Biochemist: The target is dynactin subunit 5 from Metschnikowiaceae: MDDWIETGTGNRISRLAAIKGAHRISILENSTICENCTLNGDVTTASPNQPSIVLGKYTYLAANCLLDPPRAKLLPEFAVFADIKVGNYTTIGASSVVRLIQVGNRVLVGSKCILGELSVINDCCIIEDCTVVPPKSVIPPYSKVSGIPGEDYNVEQISASYRKVLEADSRIRHVLE

The starting design is a 70-residue minibinder: GKSMAETVAEILATLLRMKKENAEITESVKKNLGGKVGKEFLKNLNKIDILLVAMILFTEAIEEELAYLA

The predicted pose of the binder on its target:
Amino acid sequence: MDDWIETGTGNRISRLAAIKGAHRISILENSTICENCTLNGDVTTASPNQPSIVLGKYTYLAANCLLDPPRAKLLPEFAVFADIKVGNYTTIGASSVVRLIQVGNRVLVGSKCILGELSVINDCCIIEDCTVVPPKSVIPPYSKVSGIPGEDYNVEQISASYRKVLEADSRIRHVLE
Amino acid sequence: GKSMAETVAEILATLLRMKKENAEITESVKKNLGGKVGKEFLKNLNKIDILLVAMILFTEAIEEELAYLA
């Protein structure tokens, strides 16, 4: 009994994931999409000939994640959405909601996070469990982000060695999980 | 005894040697072992390669931190 679709490029996609607009979704090699994830790829974007959701290599979407392209604007009668780009070696923890436009390479997003509309998370970041990243915010590379805006939101710098630690974590996750 | 930096360097050298050996075994299996058994063995050898790369990365991160403290 096989609950997974395994591609020739090493991707593992749960049969319980809801992938909408699969032809608009690009996934590089060795990536994982766990059960009950929802990827809303069937949206109108400014570049309709390009994917609306891009996942890099060694990406990991844990259970129950929602990737929901944000509304970029503009015309009141007409919703145009921005693409979501997820970088290489990046993990999105369980039950997290992704409405950002870009999360970089070697980012570890925890569980139950809300990544606000049109935000950008740069490379080599750690987003702690239960964190809310505000809409349109830009998180610098090598940051650890925690908490909720208006309460205990905090952004602090982490060591450059985390570039290697975060890549190693991603590689291990794809072997053991 | 050896210093911590020397120990870490020896660990890194050992890991790099293991990665080379695993690659040689992988090529031998591709050439000499077919069918379902060969495919299963190659899958496991690939997992070992991934783990070796992760261990090398962790060891290099330790080297970087040790160099900073010196």

Structural biologist: Every structure and binding outcome here comes from computation rather than experiment.

Biochemist: Explain what the binder edit L12K does to binding.

Structural biologist: It enhances predicted binding and becomes the running best. Neither Leu12 nor Lys12, in the binder's first helix, keeps a steady contact with the target, so the contacts don't explain the gain.

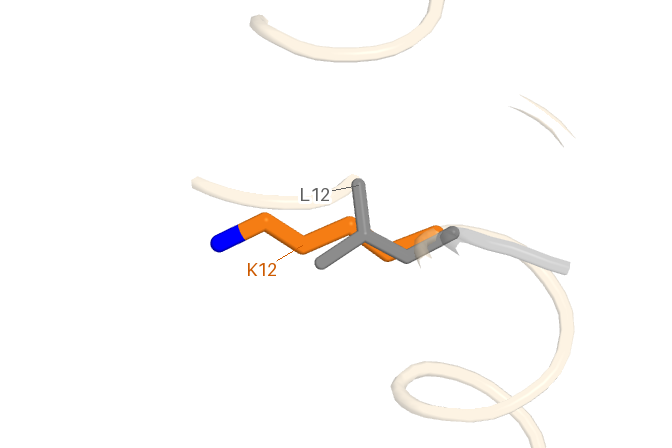
L12K has no target residue near enough to draw; close-ups show old side chains in gray, new ones in orange and target residues in blue. These views use one predicted model apiece and draw its polar contacts as dashes; the text goes by what most predictions agree on, which may be fewer bonds.

Biochemist: Does adding E60Y improve recognition of the target?

Structural biologist: No, predicted recognition worsens. Glu60, in the binder's second helix, rests against the target's Lys164 and forms a salt bridge with it. Tyrosine gives up that charge, a plausible cost, although its own placement is uncertain.

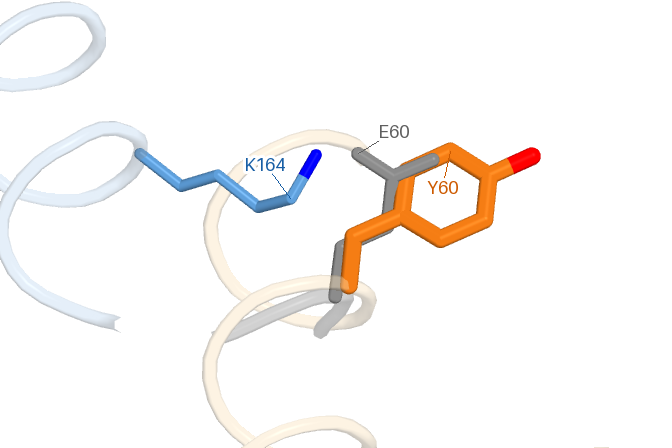
E60Y is overlaid on the earlier design's pose beside target Lys164.

Biochemist: Which way does affinity move with I50Q?

Structural biologist: Sharply upward in the prediction, so this edit is kept alongside L12K. Ile50, also in the second helix, lies against the target's Arg171 and Val175. Glutamine still touches Val175 and hydrogen-bonds to Arg171, suggesting that a polar tip suits this spot. The gain comes despite binder Glu60 losing its salt bridge.

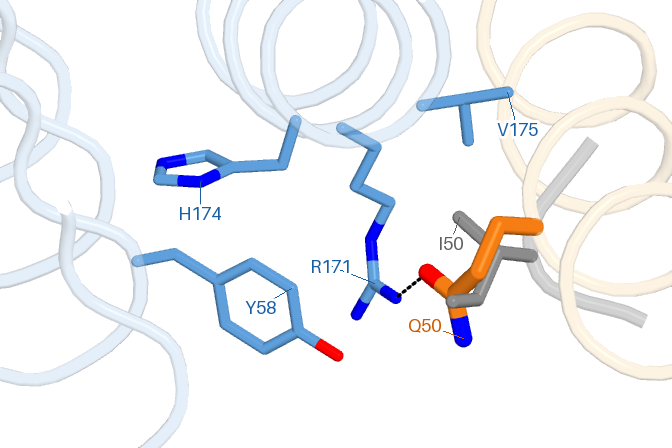
I50Q is shown with target Tyr58, Arg171, His174 and Val175.

Biochemist: Say what E65W does to the interaction.

Structural biologist: It loosens the modelled interaction. Near the binder's C-terminus, Glu65 hydrogen-bonds to the target's loop residue Ser159 and helical Ser161. Tryptophan lacks the oxygens to accept those bonds and finds no lasting contact in exchange.

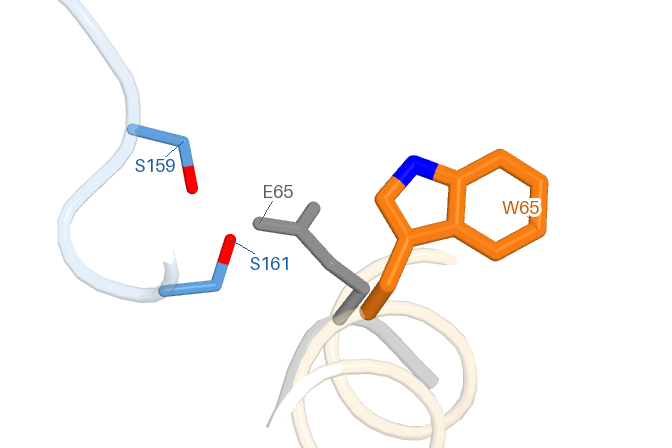
E65W is shown with target Ser159 and Ser161.

Biochemist: What does A61Y do to binding?

Structural biologist: It greatly impairs predicted binding. Binder Ala61 only grazes the target's Ser161, Lys164 and Val165. Tyrosine presses against Ser161 and Val165, and new contacts appear elsewhere, including a salt bridge from binder Lys43 to target Glu6. But binder Glu65 stops packing against Ser161, so the ring may be shifting the helix out of place.

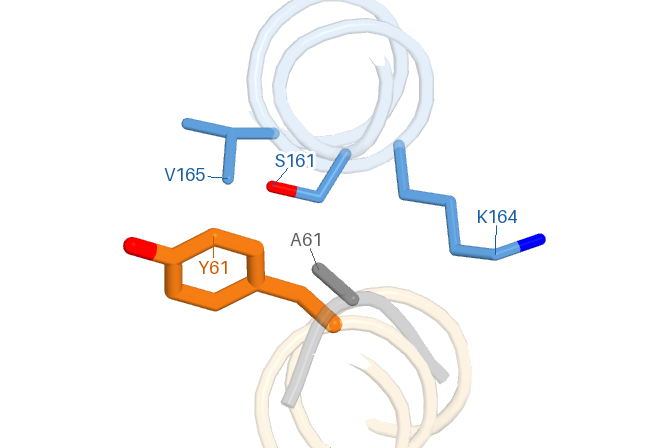
A61Y is shown with target Ser161, Lys164 and Val165.

Biochemist: Does L57Y confer better recognition?

Structural biologist: No, computed recognition is far worse. Binder Leu57 sits mid-interface against the target's Lys164, Glu167 and Ala168. Tyrosine loses Ala168, and binder Glu65 no longer packs against target Ser161, although Glu60 regains its salt bridge. The long, flat ring probably fits less well than leucine.

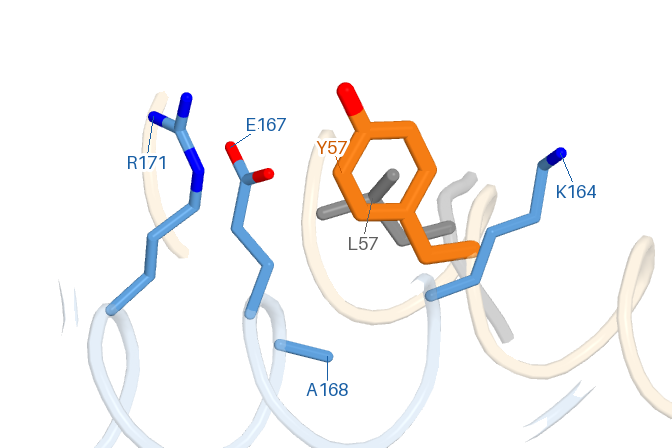
L57Y is shown with target Lys164, Glu167, Ala168 and Arg171.

Biochemist: Where does affinity go with E64R?

Structural biologist: Steeply downward, by prediction. In the running best, Glu64 touches the target's Ser161 and forms a salt bridge with its Lys164. Arginine contacts target Ala160 and Ser161, while Lys164 pairs with binder Glu60 instead. Bringing a positive charge near that lysine may be the problem.

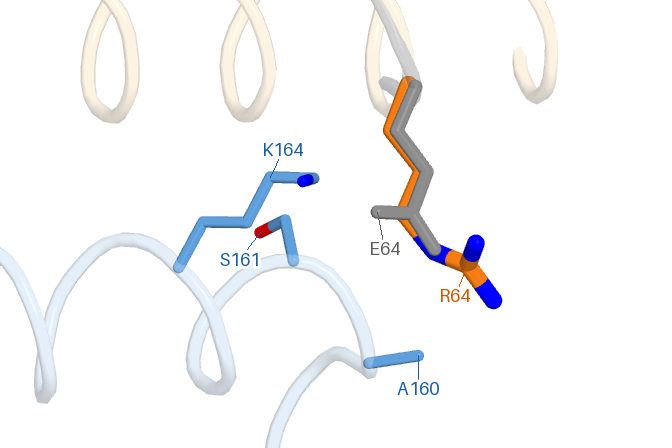
E64R is shown with target Ala160, Ser161 and Lys164.

Biochemist: Say what E64M does to the interaction.

Structural biologist: It tightens the predicted interaction and joins L12K+I50Q in the running best. Methionine gives up Glu64's salt bridge but lies across the target's Ala160, Ser161 and Lys164, and binder Glu60 takes over the bridge. Arginine restores that same bridge, so the advantage probably lies in methionine's flexible, uncharged packing.

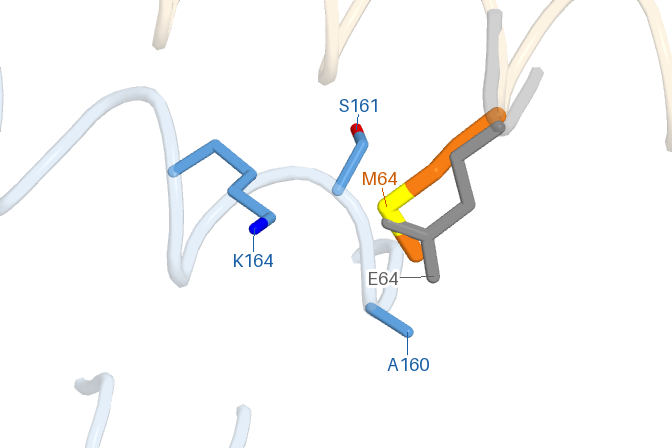
E64M is shown with target Ala160, Ser161 and Lys164.

Biochemist: Explain how A61M affects binding.

Structural biologist: It severely impairs modelled binding. Methionine packs against the target's Ser161, Lys164 and Val165, which alanine merely brushes. As with tyrosine, more contact brings a poorer result, suggesting that the helices need a small residue here to sit close.

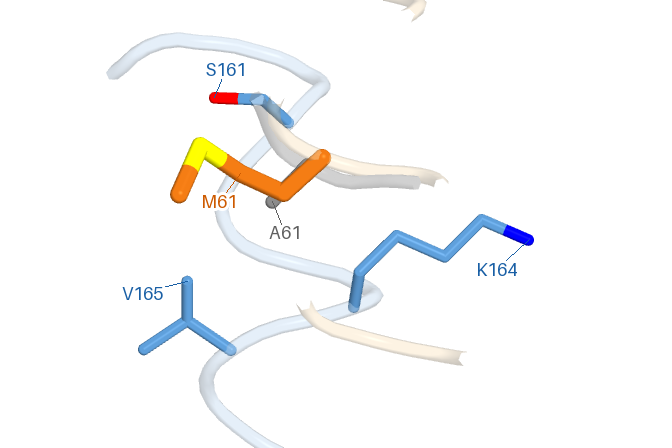
A61M is shown with target Ser161, Lys164 and Val165.

Biochemist: Does A54I improve recognition?

Structural biologist: No, recognition is predicted to worsen. Binder Ala54 nestles against the target's Ala168 and Ile172; isoleucine keeps Ile172 but trades Ala168 for Arg171. Binder Lys47 also loses target Val175, and Gln50 loses the hydrogen bonds it makes to target Tyr58 and Arg171 in the running best. The branched side chain may pry this end apart.

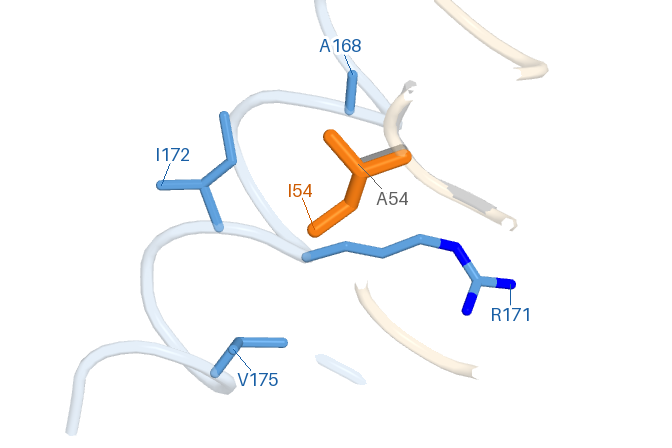
A54I is shown with target Ala168, Arg171, Ile172 and Val175.

Biochemist: Which direction does affinity move with L57V?

Structural biologist: Far downward in the prediction. Valine may be too short to span the target's Lys164, Glu167 and Ala168 as leucine does, but the variant has no reliable pose to confirm that.

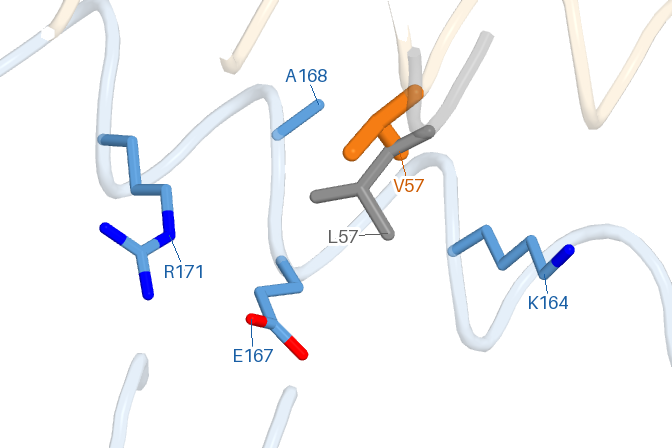
L57V is shown with target Lys164, Glu167, Ala168 and Arg171.

Biochemist: What does L57R do to the interaction?

Structural biologist: It greatly loosens the computed interaction. Arginine could in principle pair with the target's Glu167, but it cannot be placed with confidence. Together with tyrosine and valine, it suggests that both leucine's shape and its nonpolar character matter.

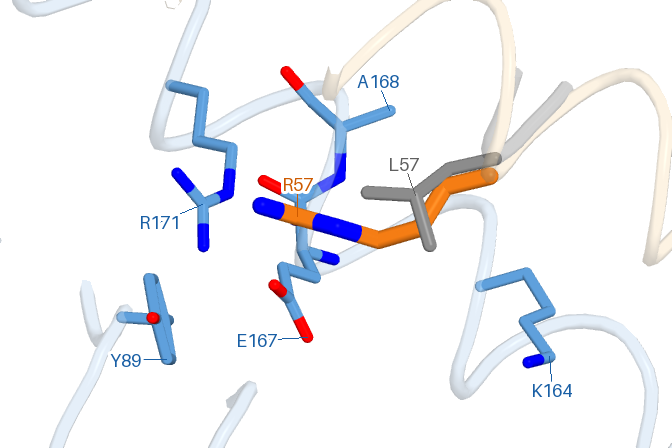
L57R is overlaid on the earlier design's pose among target Tyr89, Lys164, Glu167, Ala168 and Arg171.

Biochemist: Explain what E60S does to binding.

Structural biologist: It impairs predicted binding. Serine still touches the target's Lys164 but cannot replace Glu60's salt bridge. Since tyrosine also fares worse here, the negative charge looks useful.

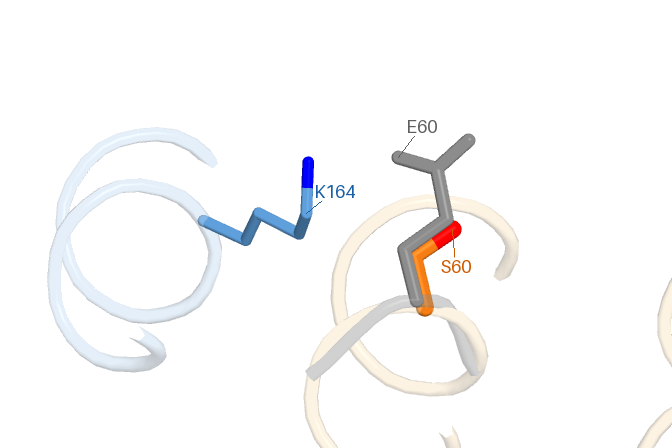
E60S is shown with target Lys164.

Biochemist: Does Q50W confer improved recognition?

Structural biologist: No, modelled recognition becomes much worse. Binder Gln50 hydrogen-bonds to the target's Tyr58 and Arg171 and rests against Tyr58 and Val175. Tryptophan's position is uncertain, but its bulky ring is unlikely to reproduce the amide's bonds.

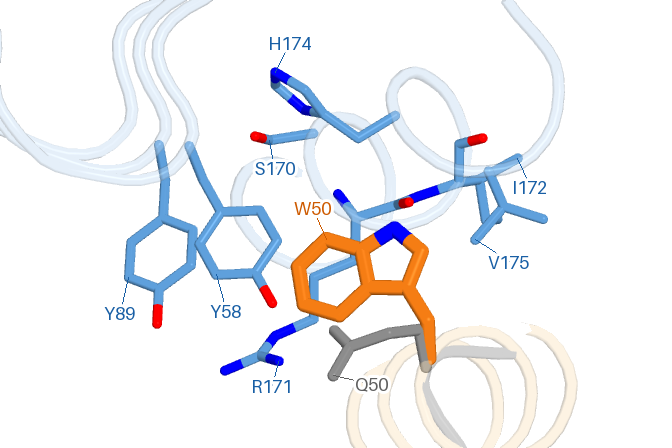
Q50W is overlaid on the earlier design's pose among target residues including Tyr58, Arg171, His174 and Val175.

Biochemist: Which way does E65Q move affinity?

Structural biologist: Downward, as computed. Glutamine keeps the hydrogen bonds to the target's Ser159 and Ser161 but loses the packing against Ser161. That loss may contribute, and a neutral amide is generally a weaker acceptor than a carboxylate.

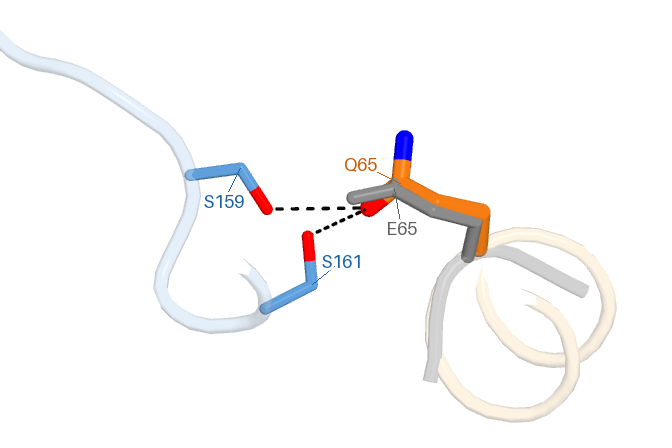
E65Q is shown with target Ser159 and Ser161.

Biochemist: Say what Y68Q does to the interaction.

Structural biologist: Nothing notable; the predicted interaction holds, and the running best stays. At the end of the binder's second helix, Tyr68 only skims the target's Ser159, Ala160 and Ser161, and glutamine skims just Ser159. There seems to be little to lose.

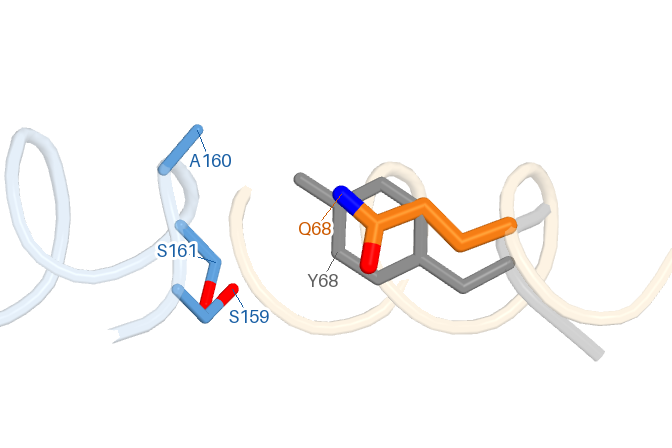
Y68Q is shown with target Ser159, Ala160 and Ser161.

Biochemist: What does Y68M do to binding?

Structural biologist: It leaves predicted binding about the same, so Tyr68 remains. Methionine brushes the same target residues as tyrosine, consistent with a position on the rim of the interface.

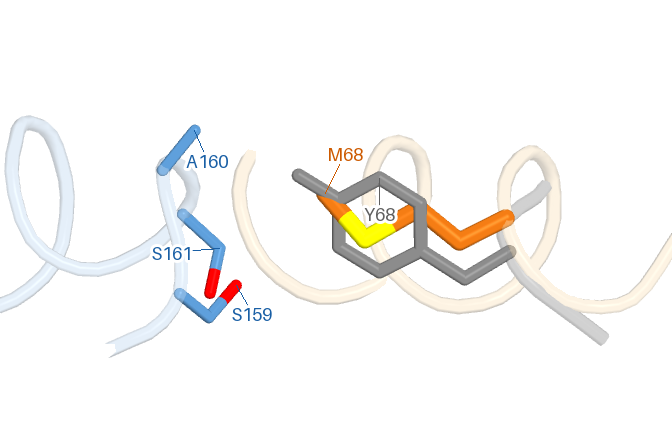
Y68M is shown with target Ser159, Ala160 and Ser161.

Biochemist: Which variant is best overall?

Structural biologist: L12K+I50Q+E64M, which has a confidently modelled interface and is predicted to bind far better than the start: GKSMAETVAEIKATLLRMKKENAEITESVKKNLGGKVGKEFLKNLNKIDQLLVAMILFTEAIEMELAYLA

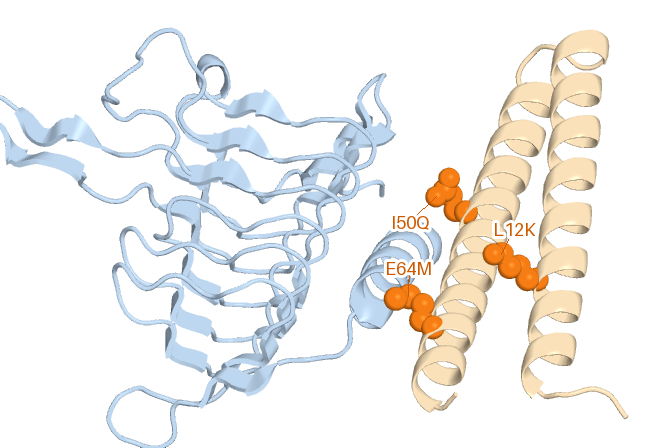
The whole final complex shows the target in pale blue and the binder in pale orange, with side chains that differ from the start as orange spheres.

Biochemist: What does this target want from a binder?

Structural biologist: The predictions favor a binder helix lying along the target from Ser159 to Val175. Its center is nonpolar, with Leu57 against target Lys164, Glu167 and Ala168, and small alanines at 54 and 61. Binder Phe58, Leu51, Val53 and Lys47 add packing, though no variant tests them.

Around that center, they favor glutamine at 50 for the target's Tyr58 and Arg171, glutamate at 60 for its Lys164, methionine at 64 across its Ala160, Ser161 and Lys164, and glutamate at 65 for its Ser159 and Ser161. Binder position 68 tolerates both replacements tried, and lysine is preferred at 12 without an evident contact.

They argue against bulk at 54 or 61, tryptophan at 50 or 65, arginine at 64, removing the charge at 60 or 65, and exchanging Leu57 for a shorter, aromatic or positively charged side chain.